# Replacements in a minibinder against a Corynebacterium DUF3846 protein

The target was a DUF3846 domain-containing protein from Corynebacterium, possibly represented here by a single domain. Its site comprised a hydrophobic surface around M63, F64, F88 and M136, a charged patch of R40, D43, E60 and E61, a loop bearing H86 and Q87, and the C-terminal tail.

Target sequence: MATATAFEVKPNAPMKAVNVEVDNDGSITYAELQNATNARLVDVVSLETSVGALDFWLDEEGMFAPAPEVNTQVMWLMHSVGAPLHQFYVGDCLVTTADDMGRTLPLNDEQICFLENLAQQFDKPTFEYNVLMPMMLQRQL

The binder had 67 residues, with a short N-terminal loop and two helices.

Starting binder sequence: NSLADLSNFELSLLKLAGKTDRGTERIKDEYKSGEISKKEMDKALEDHKKASENAVQFIKDGFAKLQ

In silico complex, binder last:
Amino acid sequence: MATATAFEVKPNAPMKAVNVEVDNDGSITYAELQNATNARLVDVVSLETSVGALDFWLDEEGMFAPAPEVNTQVMWLMHSVGAPLHQFYVGDCLVTTADDMGRTLPLNDEQICFLENLAQQFDKPTFEYNVLMPMMLQRQL
Amino acid sequence: NSLADLSNFELSLLKLAGKTDRGTERIKDEYKSGEISKKEMDKALEDHKKASENAVQFIKDGFAKLQ
């Protein structure tokens, strides 16, 4: 059993680096992704960034939960790396990287530092006013 | 309406509709595979329908709050 690092992003808790289990090939298992997102079926948003690929794992069925919670922290991270925001993202998220073969890989130190720096810049009211409000008004005809 | 003219609200609902359809098909597949009975499938489909209706309202409420 080996451990490595990913980045945990919950709606109502501080964003942080967490230890995750990897297999003999160094890949994060599907079970680990399910556990981290509290999900039966996971979905991913893959983004290319200045520190490489970042994969944002979320509950595929999160919108069907009895009381979904918008994850403004994950939306902040996605926005900060240049992703257009066309929808709400809900529930717990785990951030990993990937290689060219599509393997799910733990984050290196540079990627963790990058995410921690973005997390320190997050201010929910400011993000809601400057980004989410304009997003909702985009294509007002 | 062209896809180029869809608002973020409409795009959110379109993406939700896709997830709803996939969820419905997963429940039916569980019945076909023998993982659940017909009675269990009928219950799960009804629960999924209600959850989908609640998710639509969640999106509407989210957009209304940001107005």
């Amino acid at each position: 059993m080996a451990t490595a690092t990913a980045f945990e992003v919950k709606p109502n808790a501080p964003m942080k680096a967490v230890n995750v289990e990897v297999d003999n090939d160094g890949s994060i298992t599907y079970a680990e992704l399910q556990n981290a997102t509290n999900a039966r079926l996971v979905d991913v948003v893959s983004l290319e960034t200045s520190v490489g690929a970042l994969d944002f794992w979320l509950d595929e069925e999160g919108m069907f939960a009895p009381a979904p919670e918008v994850n403004t922290q994950v939306m902040w991270l996605m926005h900060s790396v240049g992703a257009p925001l066309h929808q709400f993202y809900v529930g717990d998220c785990l951030v990993t990287t990937a290689d060219d073969m599509g393997r799910t890989l733990p984050l290196n130190d540079e990627q963790i530092c990058f995410l921690e720096n973005l997390a320190q810049q997050f201010d929910k009211p400011t993000f809601e006013y400057n980004v989410l409000m304009p997003m909702m008004l985009q294509r007002q005809l | 309406n062209s896809l180029a003219d869809l608002s973020n609200f409409e795009l959110s609902l379109l993406k939700l509709a896709g997830k709803t359809d996939r969820g419905t098909e997963r429940i039916k597949d569980e019945y076909k595979s023998g993982e659940i009975s017909k009675k269990e499938m009928d219950k799960a489909l009804e629960d999924h329908k209600k959850a989908s209706e609640n998710a639509v309202q969640f999106i509407k409420d989210g957009f209304a709050k940001l107005q």

All structures and effects came from computational prediction, and none was measured. Every replacement was made in the binder, and each mutant was built from and compared with the working design, the best found up to that point.

## The charged patch and the hydrophobic surface

The first mutant, R26N, replaced a helix 1 arginine that lay against target L41 and formed a salt bridge with E61, close to the like-charged R40. In silico, affinity declined relative to the starting design, and the binder could not be placed with confidence. Asparagine was probably too short to cover L41, and it had no charge to offer E61.

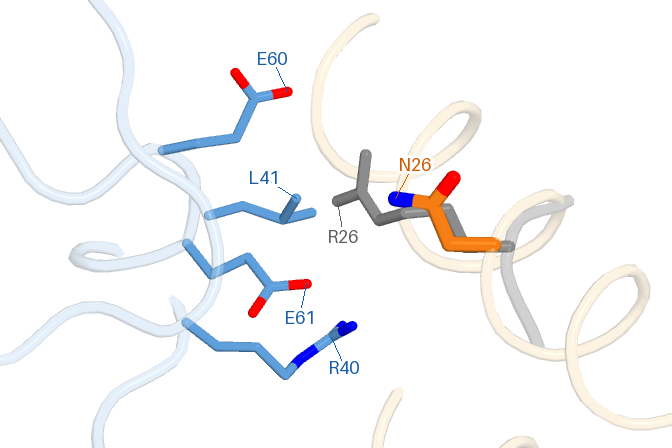
R26N beside target R40, L41, E60 and E61, with the old side chain gray, the new one orange and target residues blue. These views use one predicted model apiece and draw its polar contacts as dashes; some don't hold up in repeat predictions, and the text doesn't count them.

A4Q altered a loop residue with no steady contact, while F58W enlarged a helix 2 ring nestled among target M63, P68, V70 and V90. This mutant was predicted to bind less strongly than the working design. No reliable pose emerged. Tryptophan may have fitted the hollow poorly, although the two effects could not be separated.

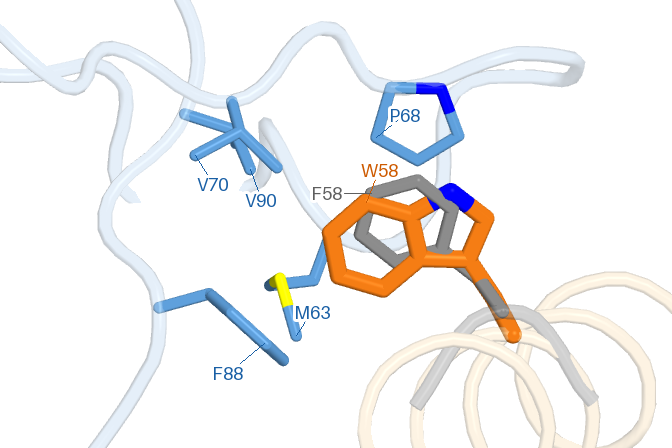
F58W among target M63, P68, V70, F88 and V90.

R26D reversed the charge of the arginine that met target L41 and E61. The modelled binder gripped the target far worse and lacked a dependable placement. The drop exceeded that with asparagine, suggesting that repulsion from target E60 and E61 outweighed any attraction to R40.

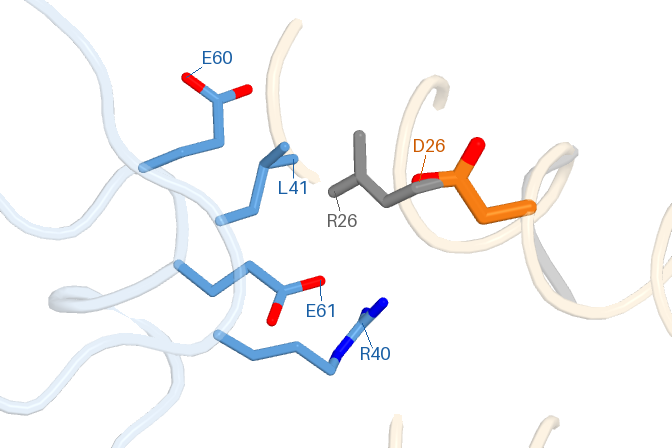
R26D overlaid on the earlier pose, with target R40, L41, E60 and E61.

N8D was combined with I59A. Binder N8 had rested on target M135 and hydrogen-bonded to its backbone and to H86, while binder I59 had touched target M63. According to the prediction, the mutant bound far worse than the working design, and its pose was uncertain. Aspartate lacks the hydrogen-bond donor of asparagine, and alanine offers little hydrophobic surface, so either could have been responsible.

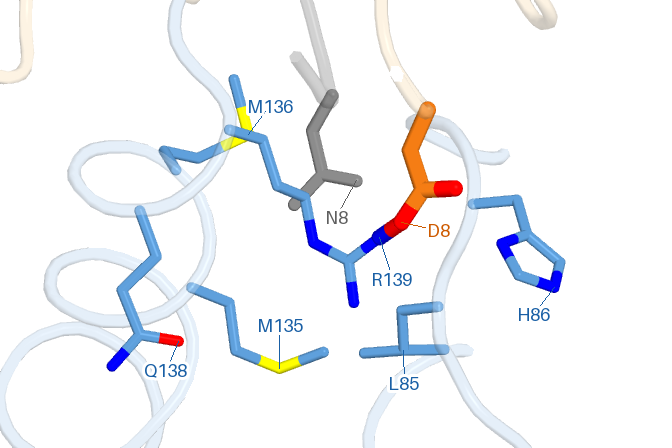
N8D near target L85, H86, M135, M136, Q138 and R139.

## Helix 1 and the N-terminal loop

L11A shortened a leucine lying against target H86, and E30S changed a helix 1 residue without a steady partner. Much predicted affinity was lost, and no binding mode stood out. Uncovering the histidine ring was a plausible cause, but L11A was never tested alone.

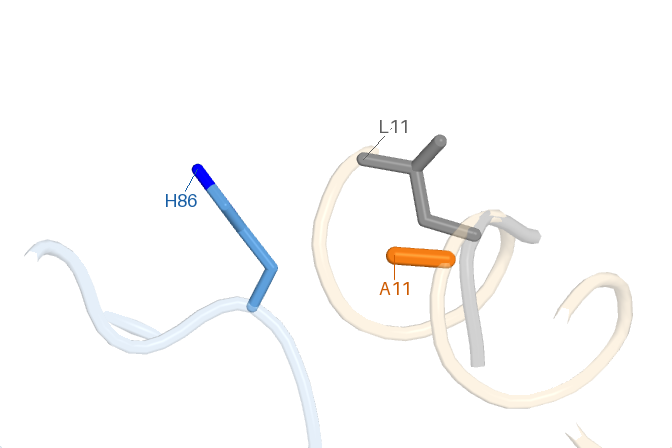
L11A overlaid on the earlier pose, beside target H86.

D5G and L6M changed two loop residues that only grazed target R139. The modelled complex appeared more stable than that of the working design, and both replacements were carried forward. The backbone of binder G5 now hydrogen-bonded to target R139, and both new residues formed main-chain hydrogen bonds with Q140. Binder E10 also gained a salt bridge to target R139, binder L11 reached Q140, and binder K15 met Q87. Glycine's flexibility may have let the loop align with the target's tail, though methionine could also have contributed.

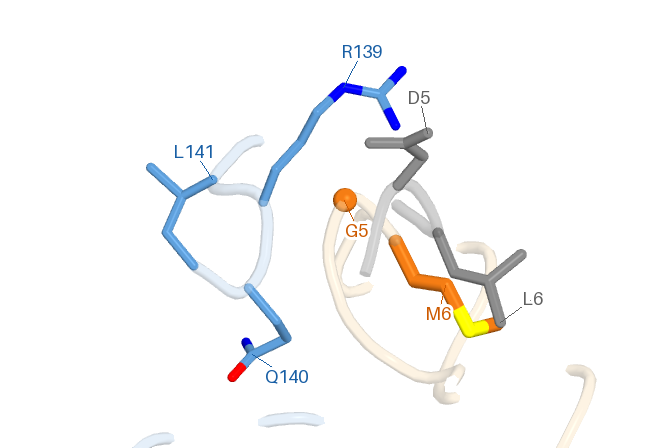
D5G and L6M alongside target R139, Q140 and L141.

The next mutant combined L11K, R26L and A51E. The original residues had contacted target H86 and Q140, L41 and E61, and F64, respectively. Computed affinity fell far below that of the working design, leaving no trustworthy pose. Two nonpolar contacts had been given charges and a salt bridge had been removed, any of which might have been costly.

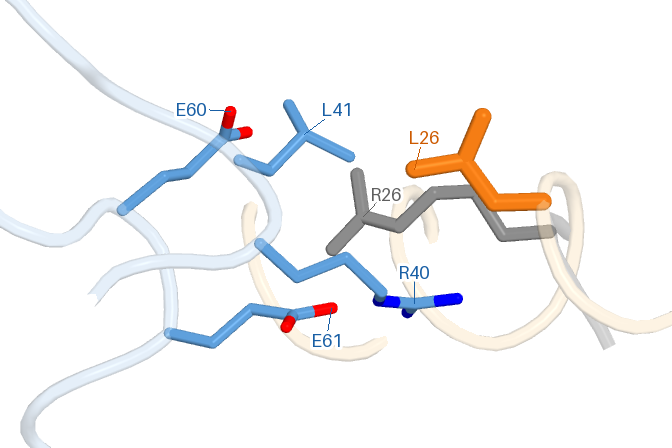
R26L beside target R40, L41, E60 and E61.

E10S, L11K and R26A together replaced the binder's salt-bridge partner for target R139, its leucine on H86 and Q140, and its arginine at E61. Predicted binding was much weaker, and the binder found no settled position. Neither serine nor alanine could form a salt bridge, but the loss could not be assigned to one replacement.

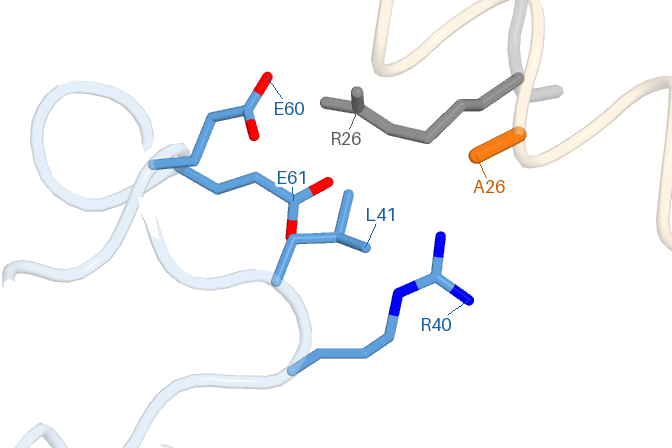
R26A near target R40, L41, E60 and E61.

## Around target Q87, F88 and F64

K15I replaced a helix 1 lysine that leaned on target Q87. In the model, this binder gripped the target far better, and K15I joined the working design. Isoleucine touched the same glutamine, so the contacts did not explain the size of the gain. A compact nonpolar side chain may have been cheaper to bury there than a flexible, charged one.

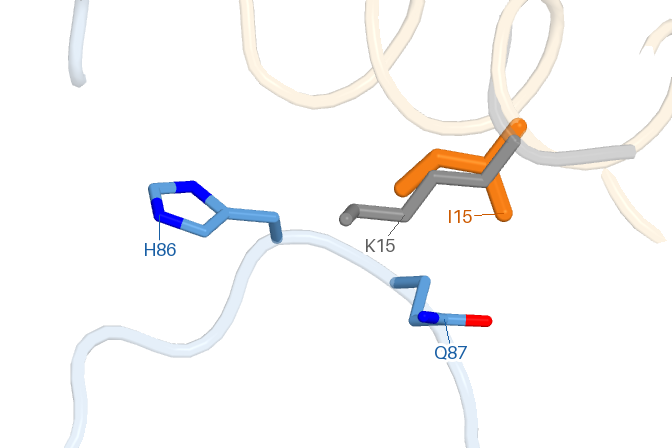
K15I next to target H86 and Q87.

F58K and F63W altered two helix 2 rings, the first seated among target M63, P68, V70 and V90 and the second against F88 and M136. The mutant was predicted to bind far worse than the working design, with no convincing pose. Lysine would have brought charge into a hydrophobic hollow, and tryptophan may have crowded its neighbours.

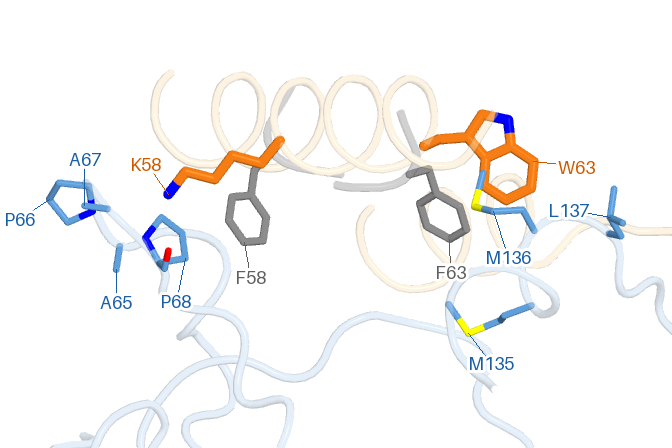
F58K and F63W overlaid on the earlier pose, with target A65 to P68 and M135 to L137.

A4T, K19N and R26Y were introduced together. Binder A4 only brushed target Q140 and L141, and binder R26 met L41 and E61. Binder K19 formed salt bridges with target D43 and E60, hydrogen-bonded to the E60 backbone and lay across F64. A large loss of affinity was predicted, and the placement became unreliable. Removing two positive charges from the acidic patch was a likely explanation.

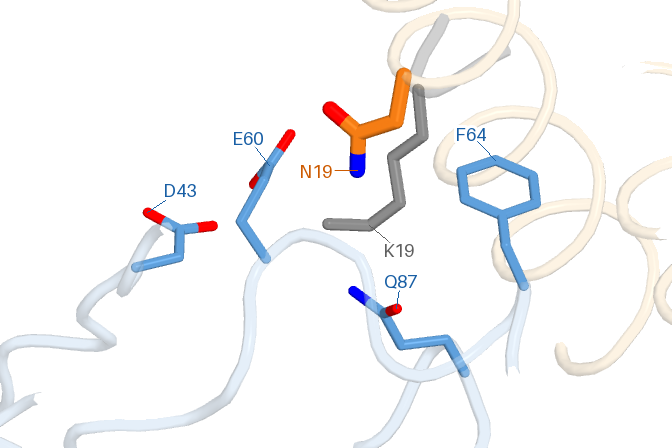
K19N overlaid on the earlier pose, with target D43, E60, F64 and Q87.

K19M removed the charge that engaged target D43 and E60, while A55V enlarged a helix 2 alanine facing target M63 and F64. The computed complex appeared far less stable. The binder adopted a different pose, with its M19 against target E128, Y129 and M133 and its V55 against M133. Lost salt bridges, crowding at position 55, or both may have disfavored the original arrangement.

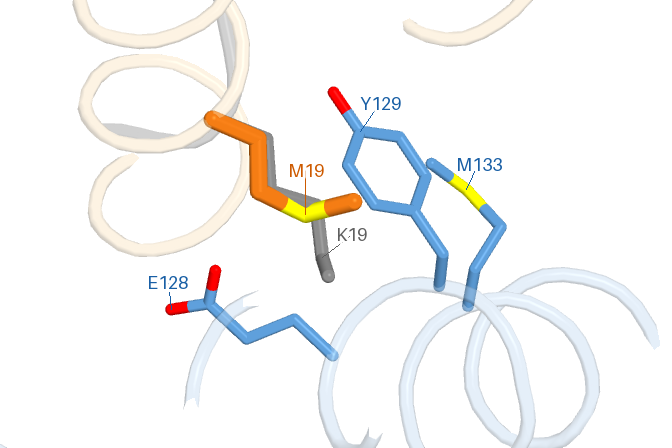
K19M with target E128, Y129 and M133, the old binder overlaid on the new pose.

F9L and E30K changed helix 1 residues without steady contacts, and G62E replaced a helix 2 glycine that skimmed target F88. In silico, affinity improved over the working design, and all three were retained. Binder E62 lay against target V70 and F88, and binder L16 reached M63. Binder L9 remained without a partner, while binder K30 sat near the like-charged target R40. Binder N8 lost hydrogen bonds to the backbones of target L85 and Q138, and binder L11 left Q140. Glutamate may have filled a gap and steadied the helix, but its share of the gain was not isolated.

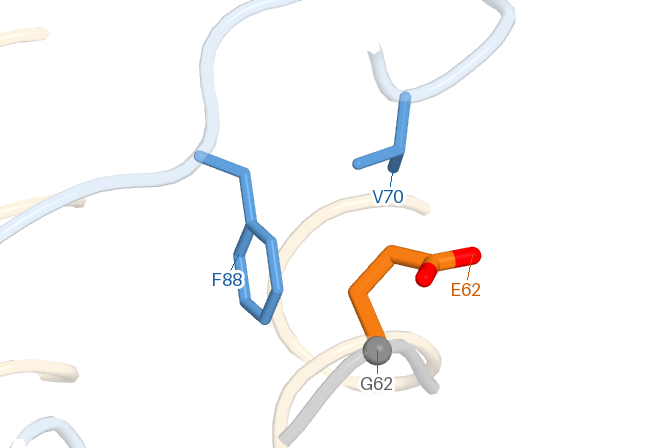
G62E beside target V70 and F88.

A4V, R26F and A51L placed hydrophobic side chains where the binder had lightly touched the target's tail, paired with E61 and abutted F64, respectively. Binding was predicted to be much weaker than for the working design, and no pose was well supported. Phenylalanine could not replace the salt bridge, and leucine may have been too large beside target F64.

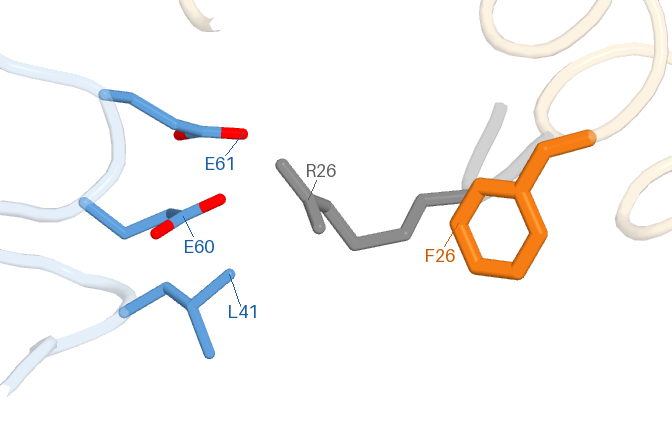
R26F overlaid on the earlier pose, with target L41, E60 and E61.

## The target's tail and central site

E10Q neutralized the binder's partner for target R139, and I59D made the residue on target M63 acidic. The modelled grip was far worse. The pose shifted, neither new residue kept a steady contact, and the hydrogen bonds from binder N1 and G5 to the target's tail disappeared. A lost ion pair and a charge facing methionine were both plausible causes.

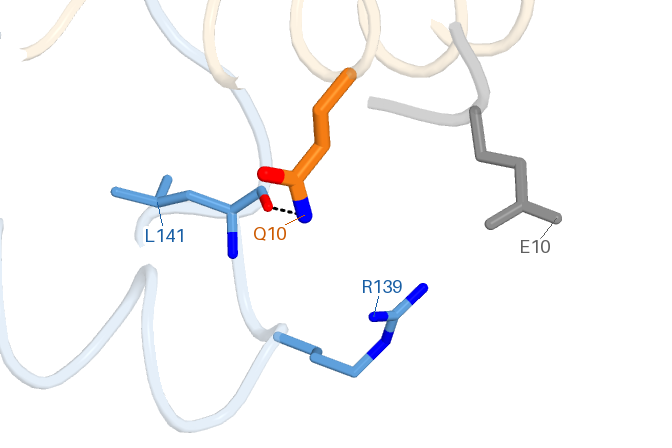
E10Q with target R139 and L141, the old binder overlaid on the new pose.

G5N and M6L changed the loop residues whose backbones bonded to the target's tail, while T20I replaced a helix 1 residue in marginal contact with target F64. According to the prediction, this mutant bound worse than the working design. Binder I20 settled against target F64, and binder I15 regained a contact with Q87 that had lapsed. Position 5 kept its bond to target R139 but lost that to Q140, which position 6 still held. Binder N1 also released target L141, and binder N8 no longer rested on H86. The added hydrophobic contacts apparently did not offset a loosened loop.

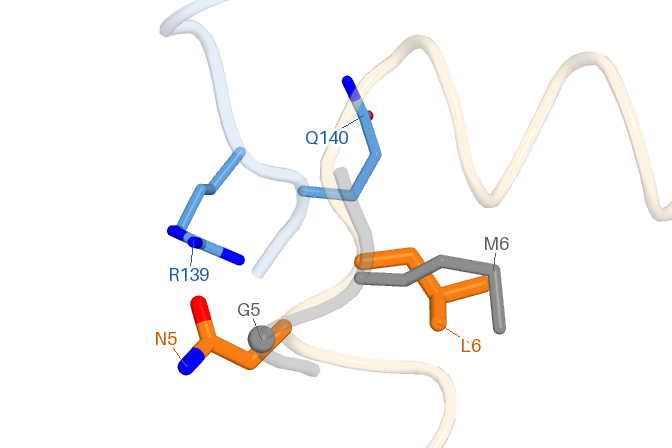
G5N and M6L alongside target R139 and Q140.

S12E replaced a helix 1 serine hydrogen-bonded to the backbone of target H86, and F58L shrank the ring among target M63, P68, V70 and V90. Predicted affinity dropped sharply. Binder E12 touched target Q87 and F88 and bonded to the F88 backbone, while binder L58 reached only M63 and P68. Binder N8 lost its hold on target H86 and the M136 backbone, although the binder gained contacts with Q138, Q140 and E61. An underfilled hollow and disrupted bonding around H86 may have outweighed those additions.

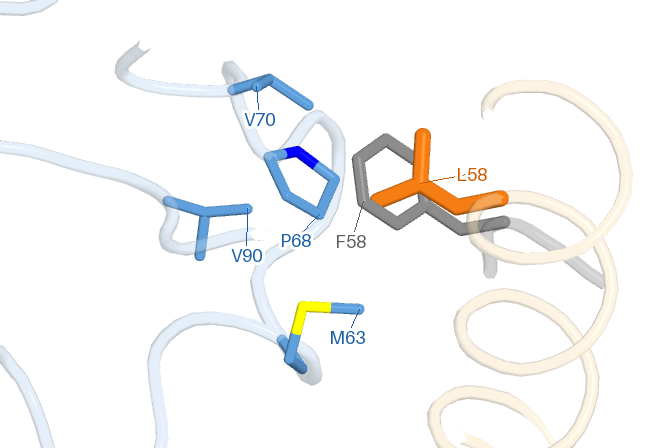
F58L among target M63, P68, V70 and V90.

K19E reversed the charge facing target D43 and E60, while A51V and A55F enlarged the two alanines against target F64. The predicted complex appeared far less stable than that of the working design, and its geometry was unresolved. Charge repulsion and steric crowding could each have contributed.

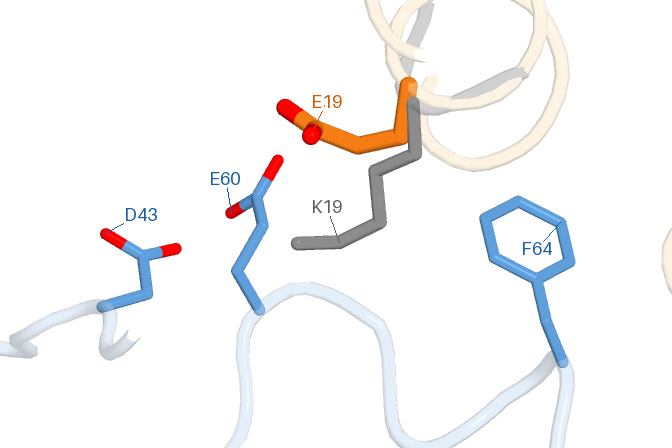
K19E overlaid on the earlier pose, with target D43, E60 and F64.

R22Y replaced a helix 1 arginine paired with target E60, and F63L reduced the binder ring on target F88 and M136. Computed affinity declined steeply, and the binder could not be positioned reliably. The mutant had probably sacrificed both electrostatic attraction and hydrophobic coverage, in unknown proportions.

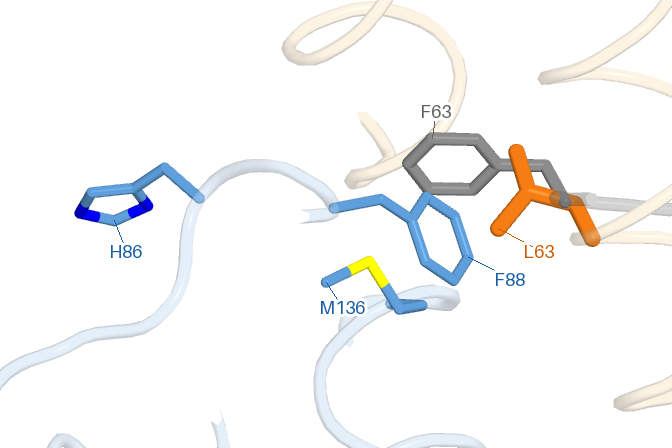
F63L near target H86, F88 and M136.

## What the target favors

The best design carried D5G, L6M, F9L, K15I, E30K and G62E. It was predicted to bind far better than the starting design, with a confidently modelled interface.

Final binder sequence: NSLAGMSNLELSLLILAGKTDRGTERIKDKYKSGEISKKEMDKALEDHKKASENAVQFIKDEFAKLQ

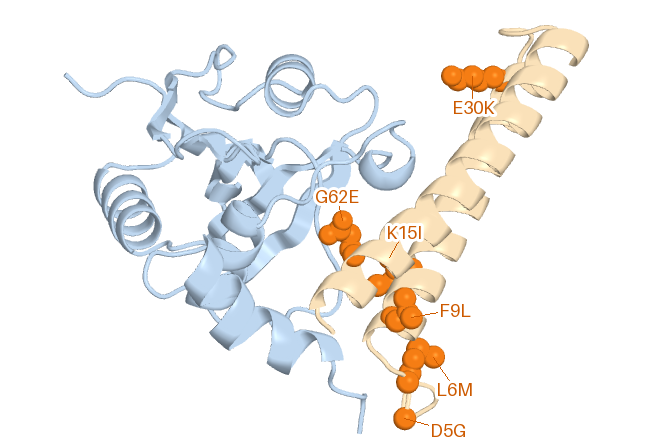
The final complex, with the target pale blue, the binder pale orange and side chains differing from the start as orange spheres.

The predictions favored long, positive side chains at binder positions 19, 22 and 26, facing target D43, E60 and E61. The evidence was most direct for R26, where both single replacements fared worse. On the hydrophobic surface, they favored phenylalanines at binder positions 58 and 63, supported by L16, I59 and L66, with small alanines at 51 and 55 against target F64. Binder E62 added contact at the edge, though it arrived with two other replacements.

Around target H86, the preferred binder residues were the hydrogen-bonding N8 and S12 and the nonpolar L11. Isoleucine in place of lysine at position 15 gave the only gain traceable to one replacement. The target's tail was best served by backbone bonds from binder G5 and M6 and a salt bridge from E10.

The predictions argued against removing or reversing the positive charges at the acidic patch, putting charges in the middle of hydrophobic contacts, enlarging the two alanines or resizing the two phenylalanines. Apart from position 26, these cautions rested on combined replacements and were less certain for any one position.